Student: A lone tryptophan sits in a loop at this site, between an arginine and a proline. The protein is a metal-dependent hydrolase from Planctomycetota, possibly just one domain of it.

Target: MIDVNVNLSRWPFRRLPYDETPRLIEKLLASGITEAWAGSFDGLLHQDVAGVNARLTAECRSSGGLLKPVGTIHPLLPDWEDDVRRCGEQYGMHAIRLNPNYHGYRLDDPVCDQLLDLAAERQLVVQVALKMEDVRTHHPLMKVPTVDVAPLEALVRRHPQARLVILNGSGTVTSAAAANLTTLGPVYFDISHAEQVGALEQLVKVVPHERLLFGSHFPFFNLESALLKFRESELGGAVTSAIQSGNAKTLMGKK

Starting nanobody: QVQLQESGGGLVQAGGSLRLSCAASGRTSGILVYGWFRQAPGKEREFVAAIFVFSNVANYADSVKGRFTISRDNAKNTVYLQMNSLKPEDTAVYYCAALARPDDELAEIYWGQGTQVTVSS

Folding the sequences together gives this model.
């Protein structure tokens, strides 16, 4: 099973379970995860993004192939283009992760177009995390609004070759809007925020299941709860297998 | 430890403007967010505005949006609150706050002593 939405390092505003990488690795392995795409919480608030990506790469290399690093790109920093190049060329990453709401830009900012072009040149998947925590749990000084998705359709239309993963998008991108986006380009959605009983069954009725990815948002969310979504859903074995691993392999150009 | 010192409070007529300043000292390198809160007599302290150090993203309480602007000067470790179109209901003690990780793994909030703002009708 491939988990496309994992976070390493410590959340600065409260202690999360499994916020030490060795303990997180043990939990993932015990749960049947064989590959996890791991970003770093450090990429949200640190100005030294190059240092964050170097440390993330080193941690993932020590995981025996379980953890695949997803580099942070902050495109308003002076050297951000070199960060994209390092992620793709020096570290051999398959993906980068964007946090527009923490980094102070909108999806209609021209820098997003430049970033998607640079990522496409290096065959990088681009993850866009629409939020990290629920607005009701924000620290009073860290009220970070969810990413405004109104510009997202136009962005996809300008970059129909860009391989995009929308993380944490349930409740922000409607199922109908998500289905429409999948017709405009290779756009995928994780299921981390599809939390109600039967939510996954309803989602696959509207969004092509080939465009859905298993993503746990671990360690923010409980990993057992993320896995329970499949047991509570009346999906066919082929659909379950696609969401759990096959779609992520297709996204990366594997079989 | 982070120490915060507010200045610029005072008496102003409704419709007027006032600019608050907050100077940070001590272990300022760990500051993630600067903010302003206010407390009117007999009420709880309420959020006014915050600015993120790394992105300069600013967030505002609904009651002050369009009237107040938070900004900062990196070189001086100073945050500002420009308050325009002031109303009597803006009368409060205004507190500077910083969310920082100077020594350890969890962020802590640090408070200034407060500065009085009084808006007369």
């Amino acid at each position: 099973m491939i988990d496309v939405n994992v976070n390493l390092s410590r959340w600065p505003f409260r202690r999360l379970p499994y916020d030490e990488t060795p303990r997180l690795i043990e939990k993932l392995l015990a749960s049947g995860i064989t590959e996890a795409w791991a970003g770093s919480f450090d990429g949200l608030l640190h100005q030294d993004v190059a240092g964050v990506n170097a440390r993330l790469t080193a941690e993932c290399r020590s995981s025996g192939g379980l953890l695949k690093p997803v580099g942070t790109i902050h495109p308003l920093l002076p050297d951000w283009e070199d960060d994209v190049r390092r992620c793709g060329e020096q570290y051999g990453m398959h993906a980068i992760r964007l946090n527009p709401n923490y980094h102070g830009y909108r999806l209609d900012d021209p820098v997003c177009d430049q970033l998607l072009d640079l990522a496409a040149e290096r065959q990088l998947v681009v993850q866009v995390a629409l939020k990290m925590e629920d607005v009701r749990t924000h620290h009073p000084l860290m009220k970070v609004p969810t990413v405004d998705v109104a510009p997202l359709e136009a962005l996809v239309r300008r970059h129909p070759q860009a391989r995009l993963v929308i993380l944490n998008g349930s409740g922000t991108v409607t199922s109908a809007a998500a289905a429409n986006l999948t017709t405009l380009g290779p756009v995928y959605f994780d299921i981390s925020h599809a939390e109600q009983v039967g939510a996954l069954e309803q989602l696959v009725k509207v969004v092509p299941h080939e465009r859905l990815l298993f993503g746990s948002h671990f360690p923010f969310f409980n990993l057992e709860s993320a896995l329970l979504k499949f047991r509570e859903s009346e999906l066919g074995g082929a659909v379950t297998s696609a969401i759990q691993s096959g779609n992520a392999k297709t996204l990366m150009g594997k079989k | 430890q982070v120490q915060l010192q507010e200045s610029g409070g005072g008496l102003v007529q409704a419709g007027g403007s006032l600019r608050l300043s907050c100077a940070a000292s001590g272990r300022t390198s760990g500051i993630l967010v600067y903010g302003w809160f206010r407390q009117a007599p007999g009420k709880e302290r309420e959020f006014v505005a915050a600015i993120f150090v790394f992105s300069n993203v600013a967030n505002y309480a609904d009651s002050v949006k369009g009237r107040f602007t938070i900004s900062r000067d990196n070189a001086k470790n100073t945050v500002y609150l420009q308050m325009n179109s002031l109303k009597p209901e803006d009368t409060a003690v205004y507190y500077c706050a910083a969310l920082a990780r100077p020594d350890d793994e969890l962020a802590e909030i640090y408070w200034g002593q407060g500065t009085q703002v009084t808006v007369s009708s």

How should I read the results?

Tutor: Structures and binding effects alike are computed, and none has been tested experimentally. Numbering runs sequentially along each chain, without an antibody scheme. The starting nanobody, our running best for now, has no reliable pose.

Student: What does Arg101Lys do in the binder's CDR3?

Tutor: It is computed to be unfavorable. The positive charge remains, but neither version docks convincingly, so contacts cannot explain the difference.

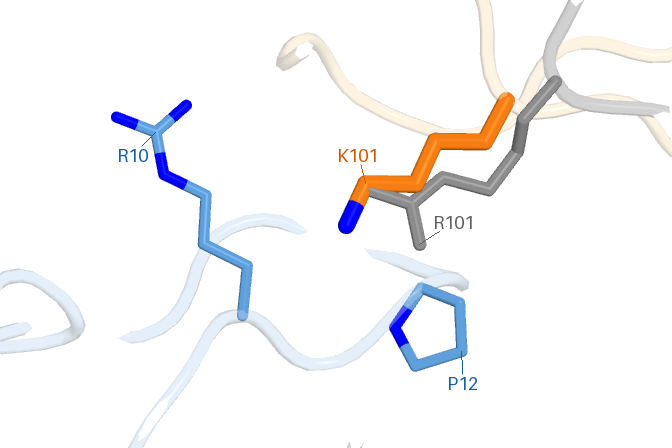
Arg101Lys near target Arg10 and Pro12, with the old side chain gray, the new one orange and target residues blue. Each close-up shows one of several predicted models, with close polar atoms joined by dashes; the text goes by what most predictions agree on, which may be fewer bonds.

Student: And Val33Ile, in CDR1?

Tutor: Predicted affinity is about the same. The side chain grows by one carbon and the pose stays uncertain, so we keep valine.

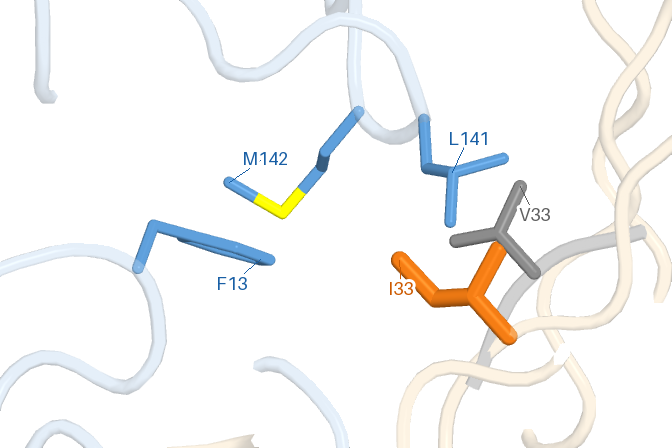
Val33Ile with target Phe13, Leu141 and Met142.

Student: What about Ala97Gln, at the base of CDR3?

Tutor: That swap is predicted to be damaging. Glutamine is larger and more polar, but without a trustworthy pose the cause is unclear.

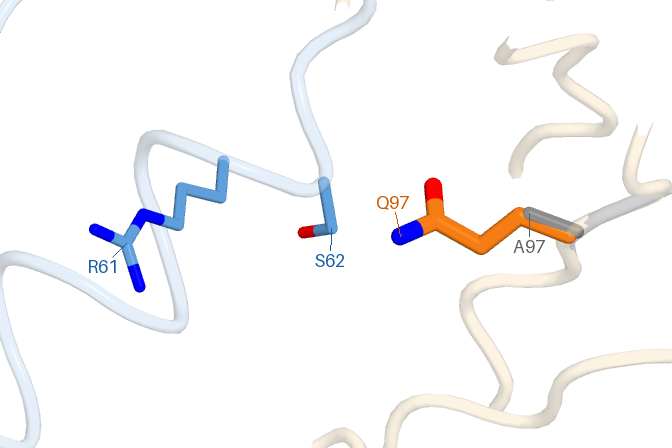
Ala97Gln near target Arg61 and Ser62, with the old binder laid onto the new pose.

Student: How does Val33Ala fare?

Tutor: Predicted affinity is much higher, and this design becomes the running best. A defined pose appears, with binder Ala33 against target Leu141. Since valine and isoleucine both leave the pose unresolved, I infer that their branched side chains crowd a spot where a methyl group fits.

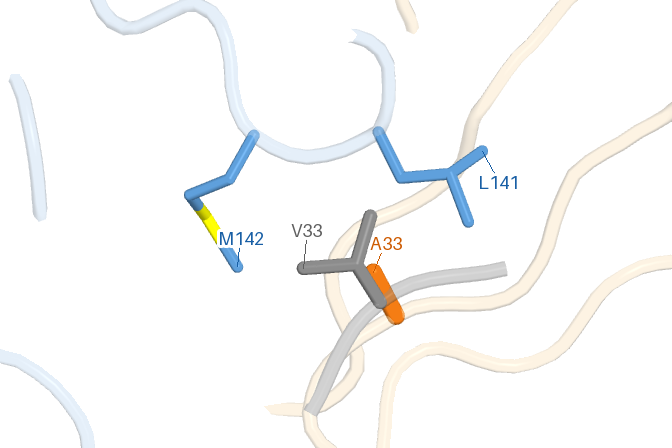
Val33Ala with target Leu141 and Met142.

Student: What happens with Phe54Leu in CDR2?

Tutor: It is predicted to stabilize the complex, and we carry it forward. Phenylalanine lies against target Leu45, Tyr102 and Met142. Leucine keeps Leu45 and trades the others for His46, Gln47 and His74. The smaller hydrophobic group may fit well enough there to offset a lost hydrogen bond between the backbone of binder Val53 and target Gln47.

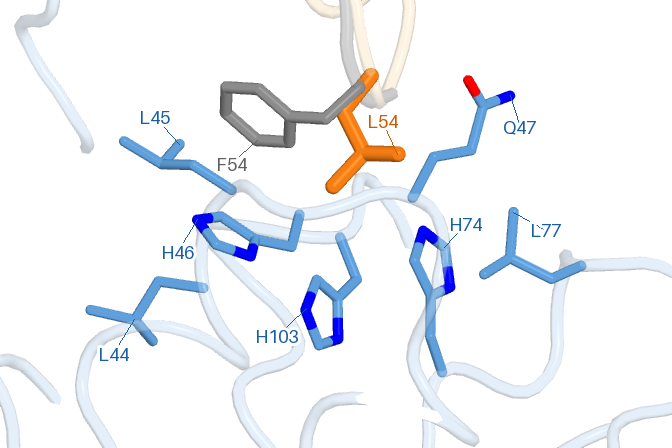
Phe54Leu among target Leu45, His46, Gln47 and His74.

Student: And Phe52Arg, in the same loop?

Tutor: This is computed to be favorable, giving a new running best. Phenylalanine touches target Met142 and Val144. Arginine stays against Met142 and adds a hydrogen bond to the backbone of target Asn101, although binder Asn59 loses its bond to the backbone of target Lys143. Arginine probably suits the spot because its long stem supplies packing while its tip donates a hydrogen bond.

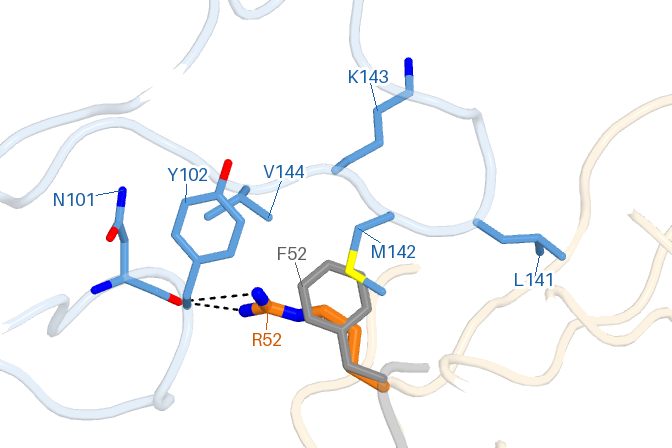
Phe52Arg with target Asn101, Met142, Lys143 and Val144.

Student: What does Ser55Phe do, also in CDR2?

Tutor: It is predicted to destabilize the complex, so serine stays. Serine rests on target His103, whereas phenylalanine reaches His74 and Leu76. Meanwhile binder Leu32 and Leu54 both lose target Leu45, and Leu54 also loses His74. The ring seems to make its contacts at its neighbors' expense.

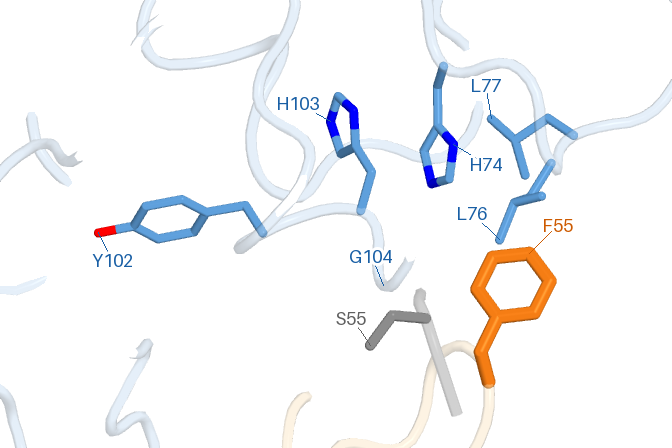
Ser55Phe with target His74, Leu76 and His103.

Student: And Asn56Gly next door?

Tutor: The swap is predicted to be tolerated, with no gain, and is not kept. Neither residue makes lasting contact with the target. Binder Ser55 slips off target His103, apparently at little net cost.

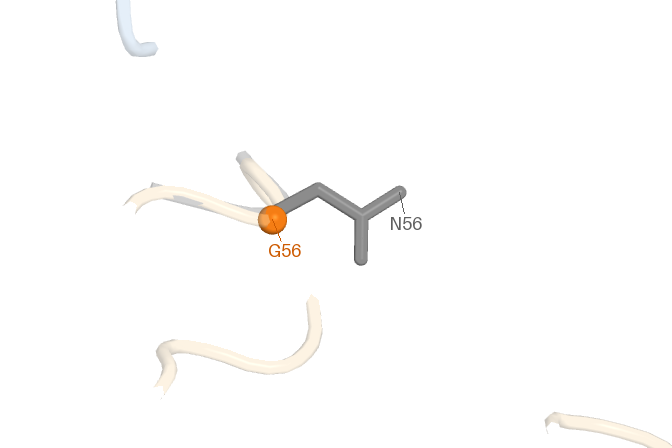
Asn56Gly, with no target residue close enough to draw.

Student: What about Leu106Asp in CDR3?

Tutor: Predicted affinity is much lower, so we keep leucine. It packs against target Arg14 and Arg15. Aspartate retains Arg14 and forms a salt bridge with target Arg10, but binder Arg101 loses its hydrogen bond to the Arg10 backbone. Binder Asp104 gains a backbone hydrogen bond to Arg10, and binder Ile109 meets target His139, yet these do not compensate. Arginines have long nonpolar stretches, and covering them may matter more here than pairing charges.

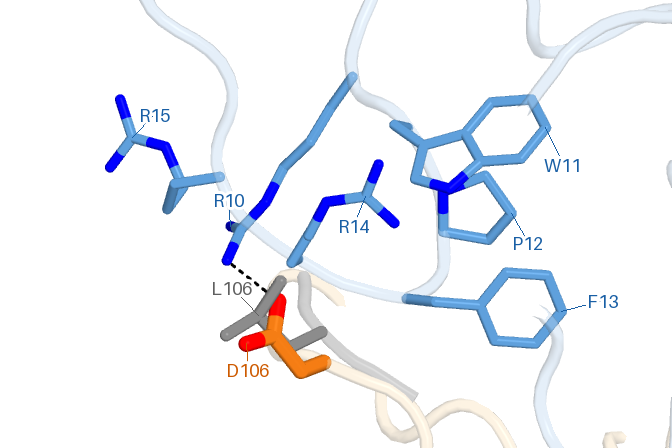
Leu106Asp with target Arg10, Arg14 and Arg15.

Student: How does Arg101Pro compare with the running best?

Tutor: It is computed to be unfavorable and is set aside. Binder Arg101 hydrogen-bonds to the backbone of target Arg10 and leans on Pro12. Proline does neither, and new contacts from binder Leu32 to target Phe13 and binder Ile109 to target His139 fall short. With lysine also predicted to do worse, arginine's reach and broad tip may both count, though that earlier comparison lacks a reliable pose.

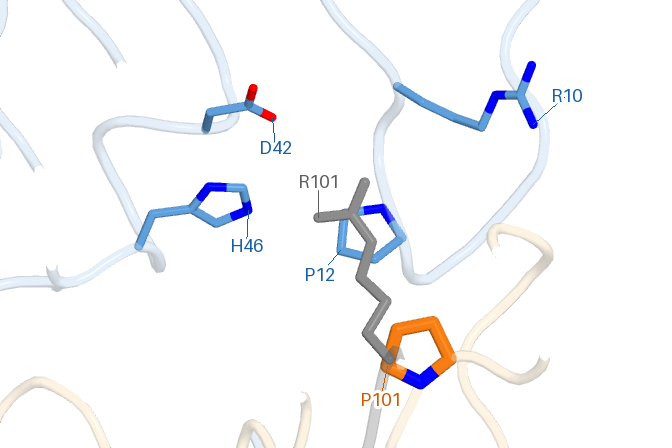
Arg101Pro with target Arg10 and Pro12.

Student: And Asp104Asn, further along CDR3?

Tutor: It is computed to be neutral, so aspartate remains. Aspartate hydrogen-bonds to target His46, while asparagine only grazes it. Neither that bond nor the charge appears to contribute much.

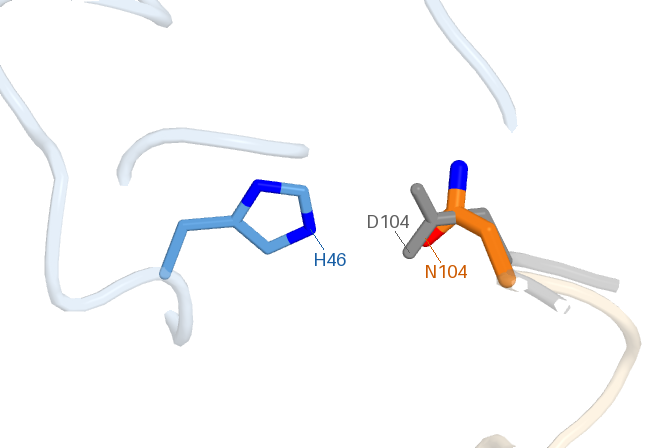
Asp104Asn with target His46.

Student: What does Ile109Glu do at the end of CDR3?

Tutor: It is predicted to be advantageous and joins the running best. Isoleucine touches target Leu141. Glutamate instead lies along target His139 and hydrogen-bonds to it, while binder framework residue Phe47 gains contact with target Pro140. Histidine can donate a hydrogen bond to a carboxylate, which plausibly explains the gain, though the added packing may share the credit.

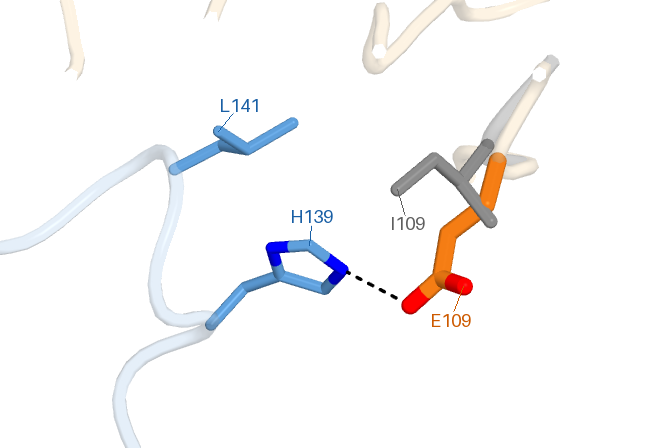
Ile109Glu with target His139 and Leu141.

Student: And Pro102Asp, in the same loop?

Tutor: Predicted affinity is essentially unchanged, and proline stays. Neither residue holds a steady contact with the target. Binder Arg101 and Glu105 gain hydrogen bonds to target His46, but Arg101 leaves target Pro12, and Glu105 comes close to the like-charged target Asp42. These shifts may cancel.

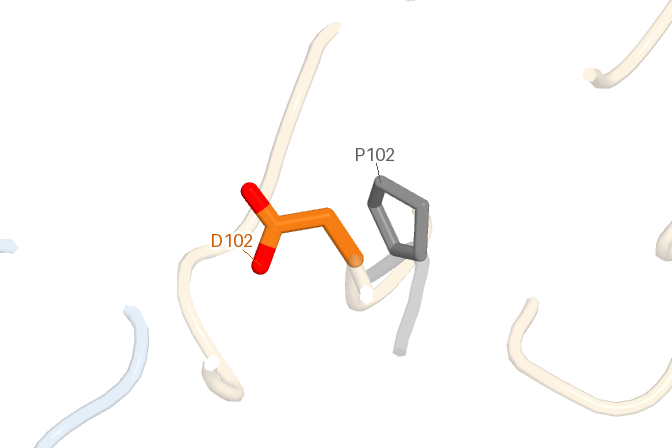
Pro102Asp, with no target residue close enough to draw.

Student: What about Arg52Tyr in CDR2?

Tutor: That is predicted to be damaging, so arginine remains. In the running best, it touches target Met142 and Val144 and bonds to the Asn101 backbone. Tyrosine keeps Met142 and bonds to the backbone of target Lys143 instead. Both phenylalanine and tyrosine trail arginine in the predictions, suggesting that reaching Asn101 is worth more than an aromatic ring.

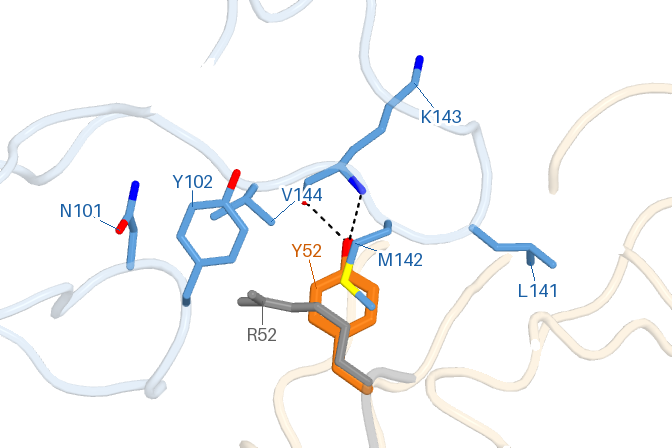
Arg52Tyr with target Asn101, Met142, Lys143 and Val144.

Student: Which design is best overall?

Tutor: The one carrying Val33Ala+Phe52Arg+Phe54Leu+Ile109Glu. Its predicted affinity is far higher than the starting nanobody's, and its modeled interface is confident.

Final nanobody: QVQLQESGGGLVQAGGSLRLSCAASGRTSGILAYGWFRQAPGKEREFVAAIRVLSNVANYADSVKGRFTISRDNAKNTVYLQMNSLKPEDTAVYYCAALARPDDELAEEYWGQGTQVTVSS

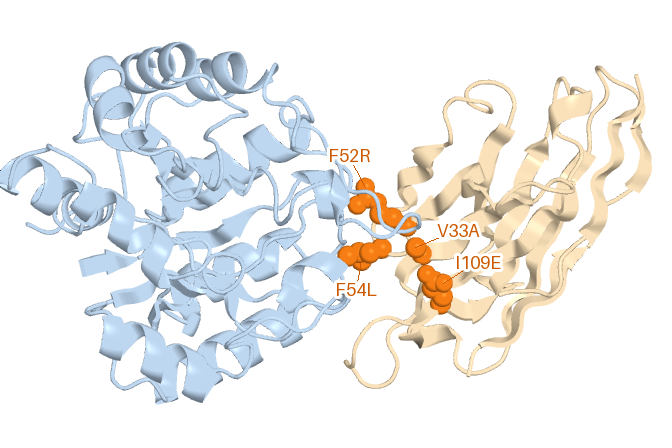
The whole final complex, with the target pale blue, the binder pale orange and side chains that differ from the start as orange spheres.

Student: So what does this target want from a binder?

Tutor: The predictions favor a nonpolar cradle around the target's His139 to Met142 loop. Binder Ala33, Phe37, Ala50 and Leu99 surround Leu141, while Phe37 and Phe47 cover Pro140, and position 33 does best when small. Beside that cradle, they favor long polar side chains: binder Arg52 reaching the backbone of target Asn101, and binder Glu109 pairing with target His139.

Around target Leu45, they favor the packing of binder Leu32 and Leu54, with a small residue at 55. Along the target's Arg10 to Arg15 loop, they favor arginine at binder 101 and leucine at 106, with binder Ala107 bonding backbone to backbone with Pro12. The swaps tried at binder 56, 102 and 104 make little difference.

In the binder, the predictions argue against branched side chains at 33, aromatic rings at 52, 54 and 55, glutamine at 97, and lysine or proline at 101. They argue especially against aspartate at 106, even with target arginines nearby.